Client: The target is a DUF2267 domain-containing protein from Actinoplanes, possibly just one domain of it: MGGVDVFWRRVSGEGFVTPGSMAEVRALAPHFAEDGYQEAVEAGLLAGAEAFGEMVPALVKLAAPDHPASRLLWPSRWNDDLMTSMVEADDVREISDLLANSPLEEWAERCRVALAAEFYLPELSDEIVEIVARDAREVADLFAAAAAAGDAIFVRVVA

The starting design is a 63-residue minibinder: KKLLPYQQEKFEYFQKIANSLIDQLKILEEKKEEGNEEKIALVLSMIASVIEKAYLIVEKAYN

The two are predicted to dock like this:
């Protein structure tokens, strides 16, 4: 649904303990107005898609519906109280393989009508299509770095 | 003005989104199709959320 932000944070694939409180969540995956955000982004540990954060996973599912990894970017199990989830290291590699070889900008243009419909908009502007493509590229880059390191990815939604 | 470069970029990001959503609201209002009232409410909620995010950036910059 529109109006949510999604943040993907690289974490160790071994020995990682999932956060049990919002304070721990904010320390691990700060959003753009929380302490530590810019540092984590500059370190290559965090990527975000804001306002339409769900459009990035939706784009991948719409553009590659027959690829088995296309649904893994949006995890199936959530902590509903904290609005958090995880992508395990094996799934990170599968998603990265898909995204690294995919023409994300062409996907955003090709899928713009379907994306608009899914988010209850008559159409997506060129600016929104460009934003979705850029956010998808940043997520793809994060997943590629995570795959190379054997990392899992912690997912946080801010509504 | 105290926004760091990344904060300025994020503020402009939300501004572009808000402007695009306002345009979509106008389209929905003009069409007068069944179900548009629910869609209009959703788009208004999204606009409000985006404005709130822009405000959080300003609030962080001053605190």
């Amino acid at each position: 649904m529109g109006g949510v932000d999604v943040f993907w944070r690289r974490v160790s694939g071994e020995g990682f303990v999932t956060p049990g409180s919002m304070a721990e969540v904010r320390a691990l995956a700060p959003h753009f107005a929380e302490d530590g955000y810019q540092e984590a982004v500059e370190a290559g540990l965090l990527a975000g898609a804001e306002a339409f954060g769900e459009m990035v996973p939706a784009l991948v599912k719409l553009a590659a519906p027959d690829h088995p990894a296309s649904r893994l970017l949006w995890p199936s199990r959530w902590n509903d109280d904290l609005m958090t989830s995880m992508v395990e290291a094996d799934d990170v590699r599968e998603i990265s393989d898909l995204l690294a070889n995919s023409p994300l900008e062409e996907w955003a243009e090709r899928c713009r009508v379907a994306l608009a419909a899914e988010f209850y908009l008559p159409e997506l502007s060129d600016e929104i299509v460009e934003i979705v493509a850029r956010d998808a590229r940043e997520v793809a880059d994060l997943f590629a770095a995570a795959a190379a390191a054997g990392d899992a990815i912690f997912v946080r939604v801010v509504a | 003005k105290k926004l760091l470069p990344y904060q300025q970029e994020k503020f402009e990001y939300f501004q572009k989104i808000a402007n695009s959503l306002i345009d979509q609201l106008k389209i929905l209002e003009e069409k007068k199709e069944e179900g548009n009232e629910e869609k209009i409410a959703l788009v208004l909620s999204m606009i409000a959320s985006v404005i709130e995010k822009a405000y959080l950036i300003v609030e962080k910059a001053y605190n």

Where does it sit on the target?

Consultant: Two binder helices lie across a site made largely of loops. The target offers a hydrophobic patch around Phe52, Leu121 and Ile128, further aromatic surface at Phe32 and Tyr37, and acidic side chains including Asp5, Asp35, Glu50 and Asp135. All structures and outcomes here are computed, and none is confirmed by experiment.

Client: What does Tyr6→Lys do? In the binder's first helix, Tyr6 rests against the target's Tyr37 and Gln38.

Consultant: Computed binding goes down sharply. Lys6 keeps Gln38 but loses Tyr37, and the binder's Lys10 stops packing against target Glu50. A flexible, charged chain is probably a poor replacement for a ring lying against another ring.

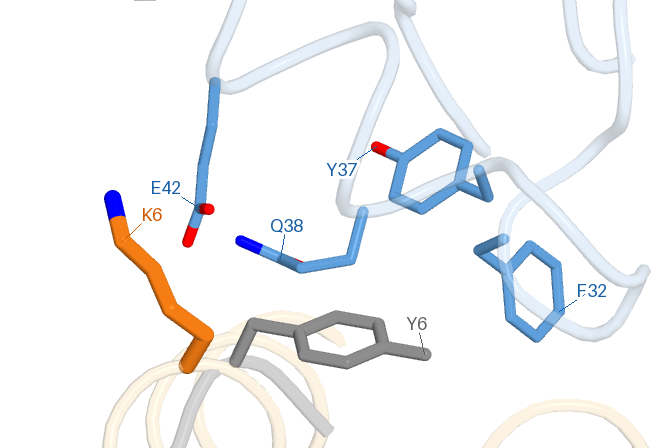
Tyr6→Lys, with the old side chain in gray, the new one in orange, and target residues including Tyr37 and Gln38 in blue. These views use one predicted model apiece and draw its polar contacts as dashes; a bond that most other predictions lack is treated as absent in the text.

Client: And Leu21→Ser? That leucine, further along the same helix, touches the target's Phe52 and Leu121.

Consultant: Predicted affinity decreases. Ser21 only grazes Phe52 and no longer reaches Leu121, so serine seems too small to cover this part of the patch.

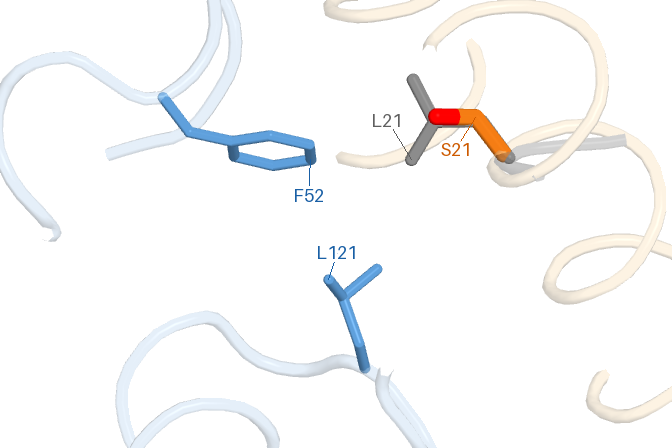
Leu21→Ser beside the target's Phe52 and Leu121.

Client: What about Leu21→Phe, facing the same two target residues?

Consultant: Computed binding goes down. Phe21 meets Phe52 but not Leu121, which also loses its contact with the binder's Gln24. The rigid ring may fit the space less well than leucine, although both are hydrophobic.

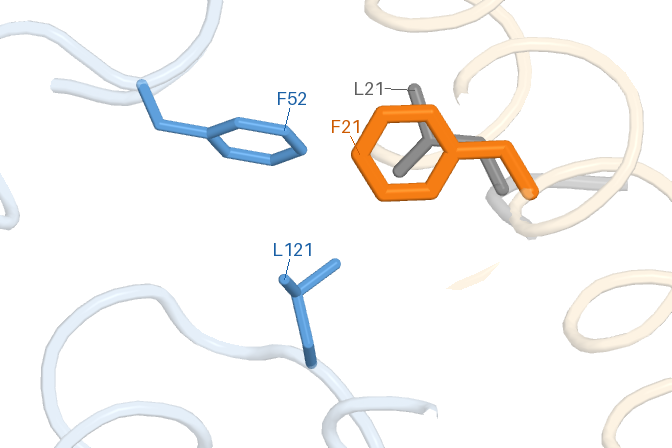
Leu21→Phe with target residues Phe52 and Leu121.

Client: In the binder's second helix, Lys39 just brushes the target's Tyr120. How does Lys39→Arg fare?

Consultant: Predicted affinity is essentially unchanged. Arg39 skims the target's Tyr120, Leu121 and Pro122, apparently too lightly to matter. The starting design remains the parent sequence.

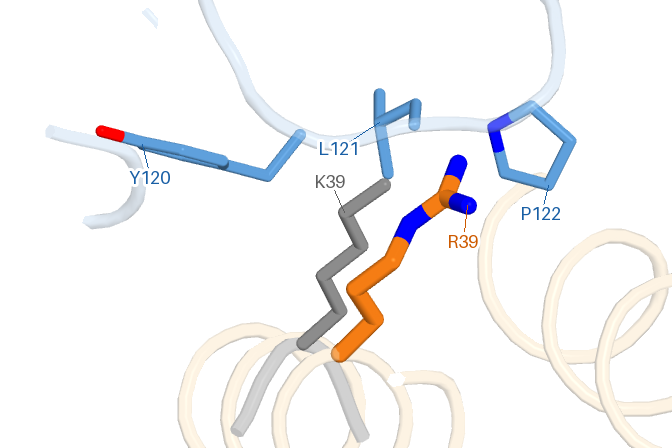
Lys39→Arg near the target's Tyr120, Leu121 and Pro122.

Client: Ser20, in the binder's first helix, hydrogen-bonds to target Ser125 and touches Ile128. What happens with Ser20→Phe?

Consultant: Computed binding goes up, and this variant becomes the parent sequence. Phe20 gives up the hydrogen bond but nestles among the target's Phe52, Leu121, Leu124, Ser125 and Ile128. Elsewhere, binder Met46 gains target Gly3, binder Tyr13 loses Arg134, and binder Ile17 loses Ile128 and Ile131. Burying the hydrophobic patch under a ring likely outweighs those losses.

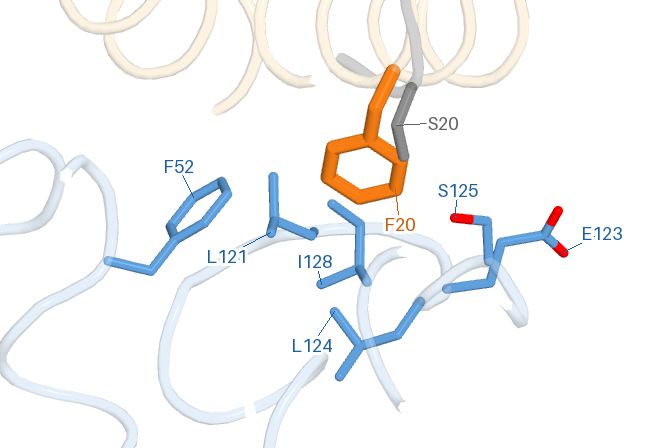
Ser20→Phe among the target's Phe52, Leu121, Leu124, Ser125 and Ile128.

Client: With Phe20 in place, what about Tyr6→Leu? The tyrosine still lies against target Tyr37 and Gln38.

Consultant: Predicted affinity decreases. Leu6 holds only Gln38, and the binder's Lys10 comes away from target Phe32. Like lysine, leucine misses Tyr37, which suggests that hydrophobicity cannot stand in for the ring's reach and flat face.

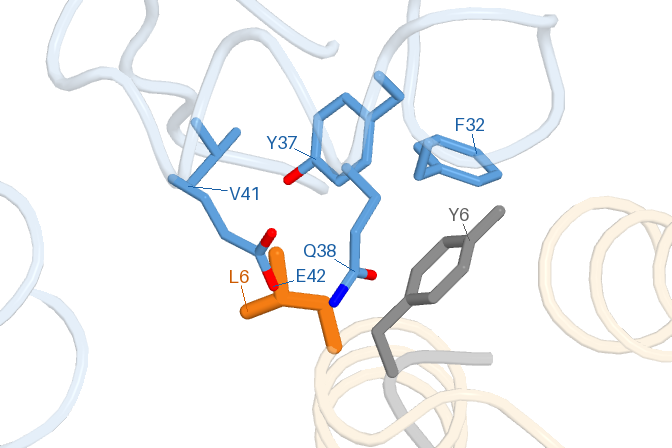
Tyr6→Leu with the target's Phe32, Tyr37 and Gln38.

Client: Met46, in the binder's second helix, sits against the target's Gly2 and Gly3. What does Met46→Val give?

Consultant: A large decrease in predicted affinity. The variant cannot be placed reliably on the target, so there are no new contacts to interpret. Possibly methionine's long, flexible chain reaches the backbone that glycines leave exposed, whereas valine is short and also less suited to a helix.

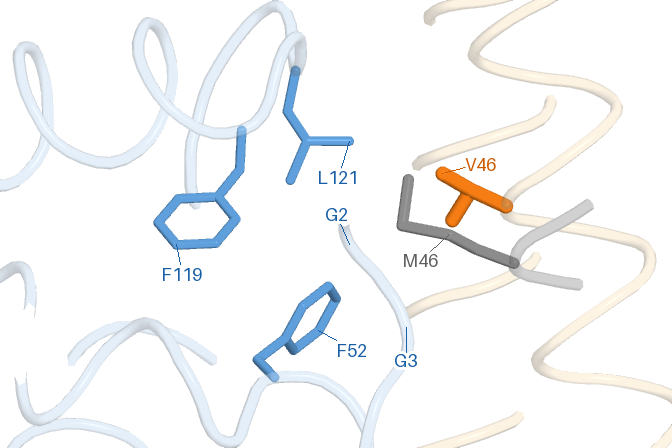
Met46→Val, laid onto the parent sequence's pose, near the target's Gly2, Gly3 and Phe52.

Client: How about Gln24→His? In the binder's first helix, Gln24 contacts target Leu121, Pro122 and Glu123, and hydrogen-bonds to the Glu123 backbone.

Consultant: Computed binding goes down steeply. His24 keeps Pro122, Glu123 and the hydrogen bond, but loses Leu121. The binder's Ile27 and Leu28 lose Glu123 and Pro122 respectively, although its Lys39 gains Tyr120. The hydrogen bond alone seems insufficient without a close fit along this target loop.

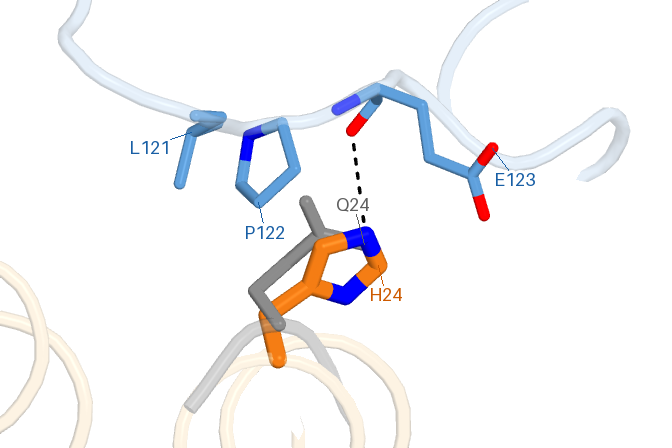
Gln24→His beside the target's Leu121, Pro122 and Glu123.

Client: In the current parent sequence, Leu21 touches only target Phe52. What is the effect of Leu21→Trp?

Consultant: Predicted affinity decreases greatly. Trp21 reaches both Phe52 and Leu121, yet the binder loses packing between its Phe20 and Ser125, its Gln24 and Glu123, and its Leu42 and Tyr120. The bulky indole probably makes room for itself at the expense of the surrounding interface.

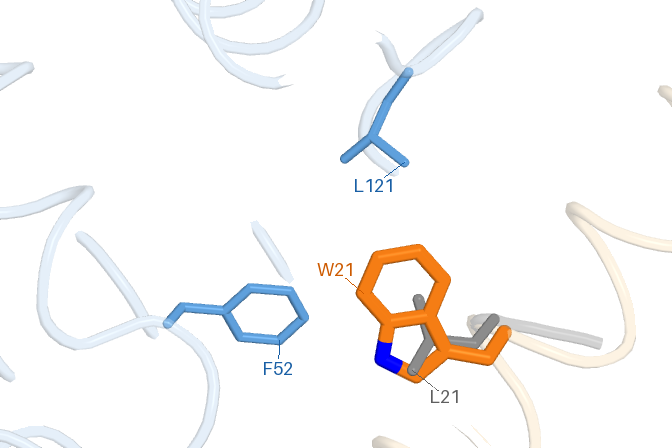
Leu21→Trp next to the target's Phe52 and Leu121.

Client: And Gln24→Tyr, replacing the glutamine that lies along the target loop from Leu121 to Glu123?

Consultant: Computed binding goes down. Tyr24 covers Leu121 and Pro122 but loses Glu123, hydrogen bond included. Other contacts shift both ways: for example, binder Glu9 gains a salt bridge to target Arg134, while binder Leu21 loses Phe52 and binder Ile27 loses Pro122. The ring may be unable to combine packing and hydrogen bonding as glutamine does.

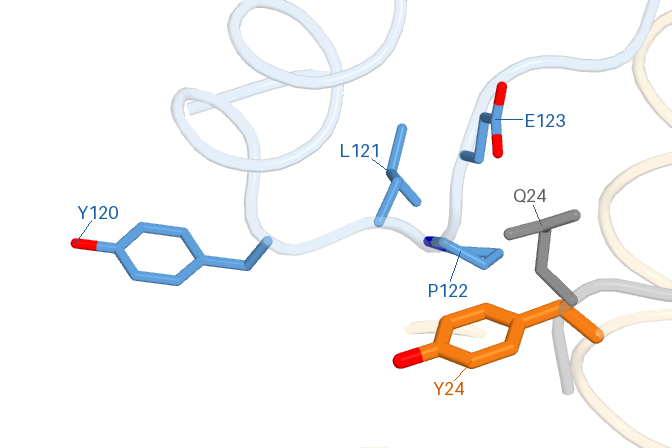
Gln24→Tyr with target residues Tyr120 through Glu123.

Client: What does Gln24→Leu do against that same loop?

Consultant: Predicted affinity decreases by a wide margin. No dependable bound arrangement emerges, so any explanation is tentative. Leucine's side chain cannot hydrogen-bond, and together with histidine and tyrosine it suggests that both glutamine's shape and its amide matter.

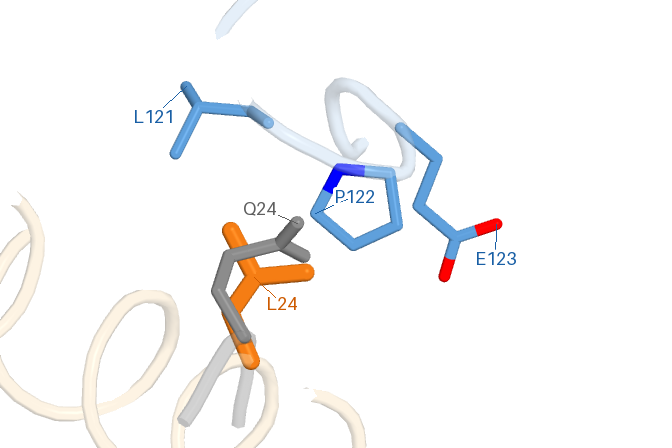
Gln24→Leu near the target's Leu121, Pro122 and Glu123.

Client: What about Leu21→Gln, where the binder's leucine meets target Phe52?

Consultant: Computed binding stays about level, and the substitution is not carried forward. Gln21 makes only glancing contact with Phe52. With Phe20 covering the patch, close packing from position 21 may be dispensable.

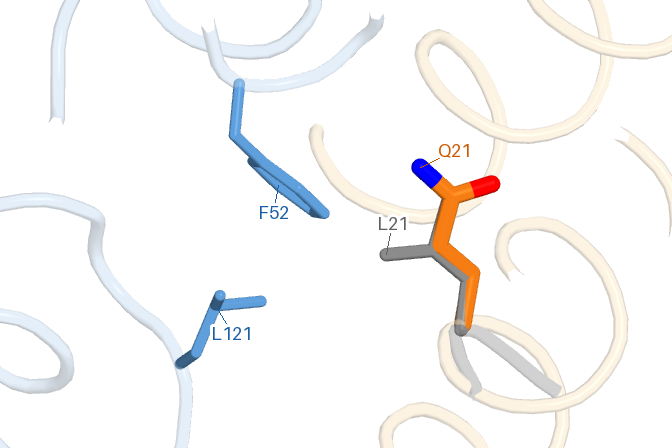
Leu21→Gln alongside the target's Phe52 and Leu121.

Client: And Leu21→Ile, at the same contact with Phe52?

Consultant: There is no appreciable change in predicted affinity, so Leu21 stays. Ile21 keeps Phe52. The binder's Phe14 and Val43 gain target Ala51 and Leu121 respectively, while its Met46 loses Gly3. Moderate size appears to matter more here than exact chemistry.

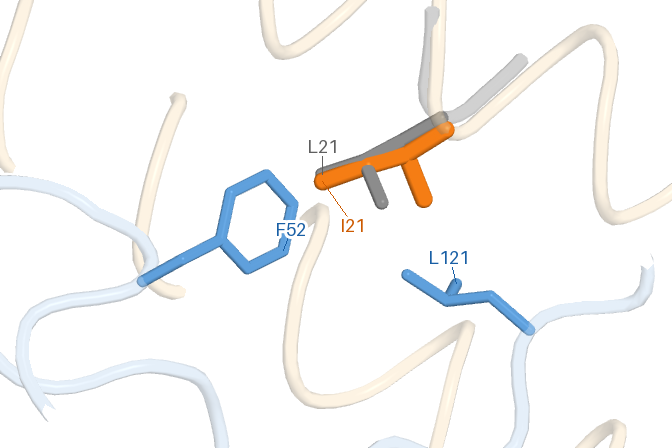
Leu21→Ile with the target's Phe52 and Leu121.

Client: Near the end of the binder's second helix, Lys60 touches target Ala33 and forms a salt bridge with Asp35. What follows from Lys60→Ile?

Consultant: Computed binding holds steady, and the parent sequence keeps its lysine. Ile60 loses the salt bridge but still touches Ala33, which the binder's Leu56 now meets too. Either the bridge contributes little, as is common for exposed ion pairs, or the added packing offsets its loss.

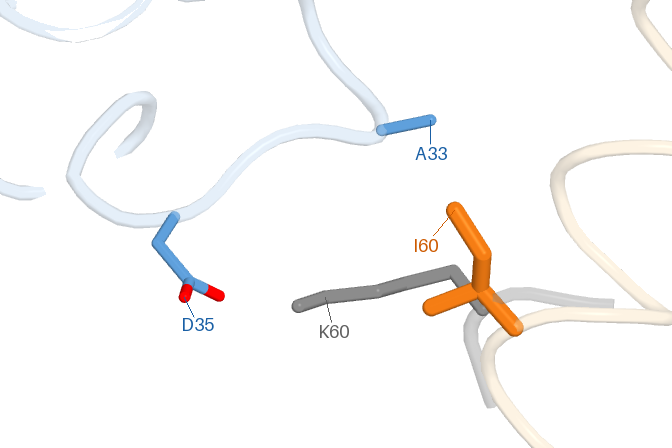
Lys60→Ile beside the target's Ala33 and Asp35.

Client: Tyr13, in the binder's first helix, lies against target Glu50 and Ile131 and hydrogen-bonds to the Glu50 backbone. How does Tyr13→Arg fare?

Consultant: Predicted affinity increases, and Arg13 joins Phe20 in the parent sequence. It keeps the packing and backbone hydrogen bond with Glu50, and adds salt bridges to the target's Glu50 and Asp135. Pairing with both acids likely outweighs the nearby positive charge of target Arg134, the lost Ile131 contact, and binder Leu21 parting from Phe52.

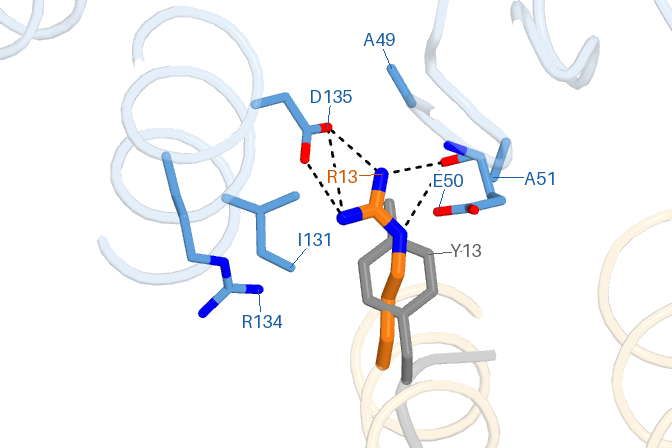
Tyr13→Arg among the target's Glu50, Ile131, Arg134 and Asp135.

Client: What does Tyr6→Lys do in this parent sequence, where Tyr6 again touches target Tyr37 and Gln38?

Consultant: Computed binding goes down. Lys6 retains only Gln38, the binder's Lys10 loses its hydrogen bond and packing with Tyr37, and its Arg13 stops packing against Glu50. The tyrosine plausibly helps seat this whole end of the helix.

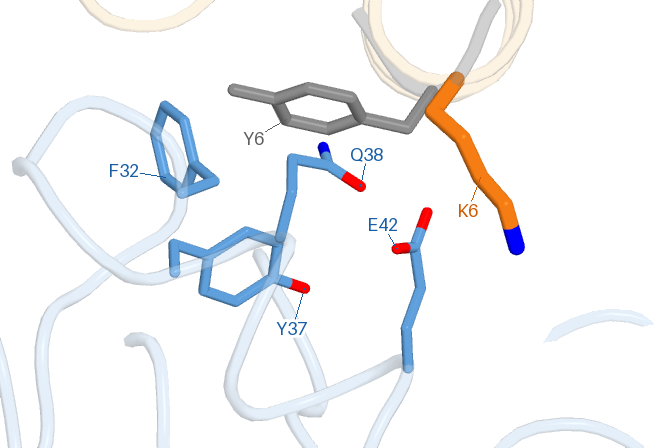
Tyr6→Lys near the target's Phe32, Tyr37 and Gln38.

Client: Which design comes out best overall?

Consultant: The one with Ser20→Phe + Tyr13→Arg. Its predicted affinity is far higher than the starting design's, and its interface is modelled with confidence. Its sequence is: KKLLPYQQEKFERFQKIANFLIDQLKILEEKKEEGNEEKIALVLSMIASVIEKAYLIVEKAYN

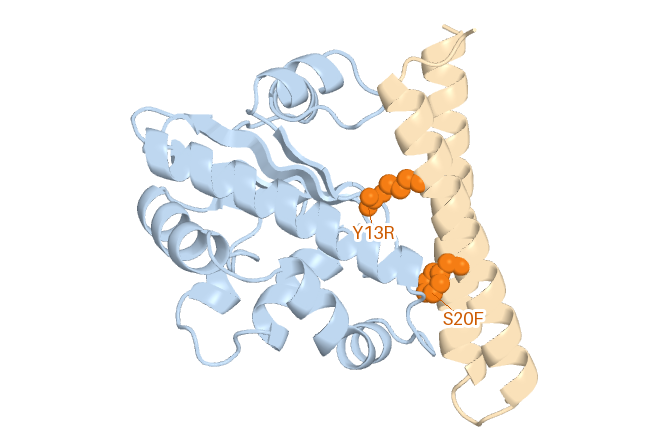
The whole final complex, with the target in pale blue, the binder in pale orange, and the binder's Arg13 and Phe20 as orange spheres.

Client: So what does this target want from a binder?

Consultant: Along the binder's first helix, the predictions favor tyrosine at 6 against target Tyr37, arginine at 13 between Glu50 and Asp135, phenylalanine at 20 on the patch around Phe52, Leu121 and Ile128, and glutamine at 24 hydrogen-bonded to the Glu123 backbone. On the second helix, they favor methionine at 46 beside target Gly2.

Binder position 21 appears to suit a medium-sized side chain, with leucine, isoleucine and glutamine comparable once Phe20 is present. Arginine at 39 and isoleucine at 60 make little difference. The binder's Lys10 and Lys53 pair with target acids, and its Phe14 and Ile17 add hydrophobic contact, but no variant tests them.

The predictions argue against removing the ring at 6, placing serine or an aromatic at 21, replacing Gln24 with a ring or leucine, and shortening Met46 to valine.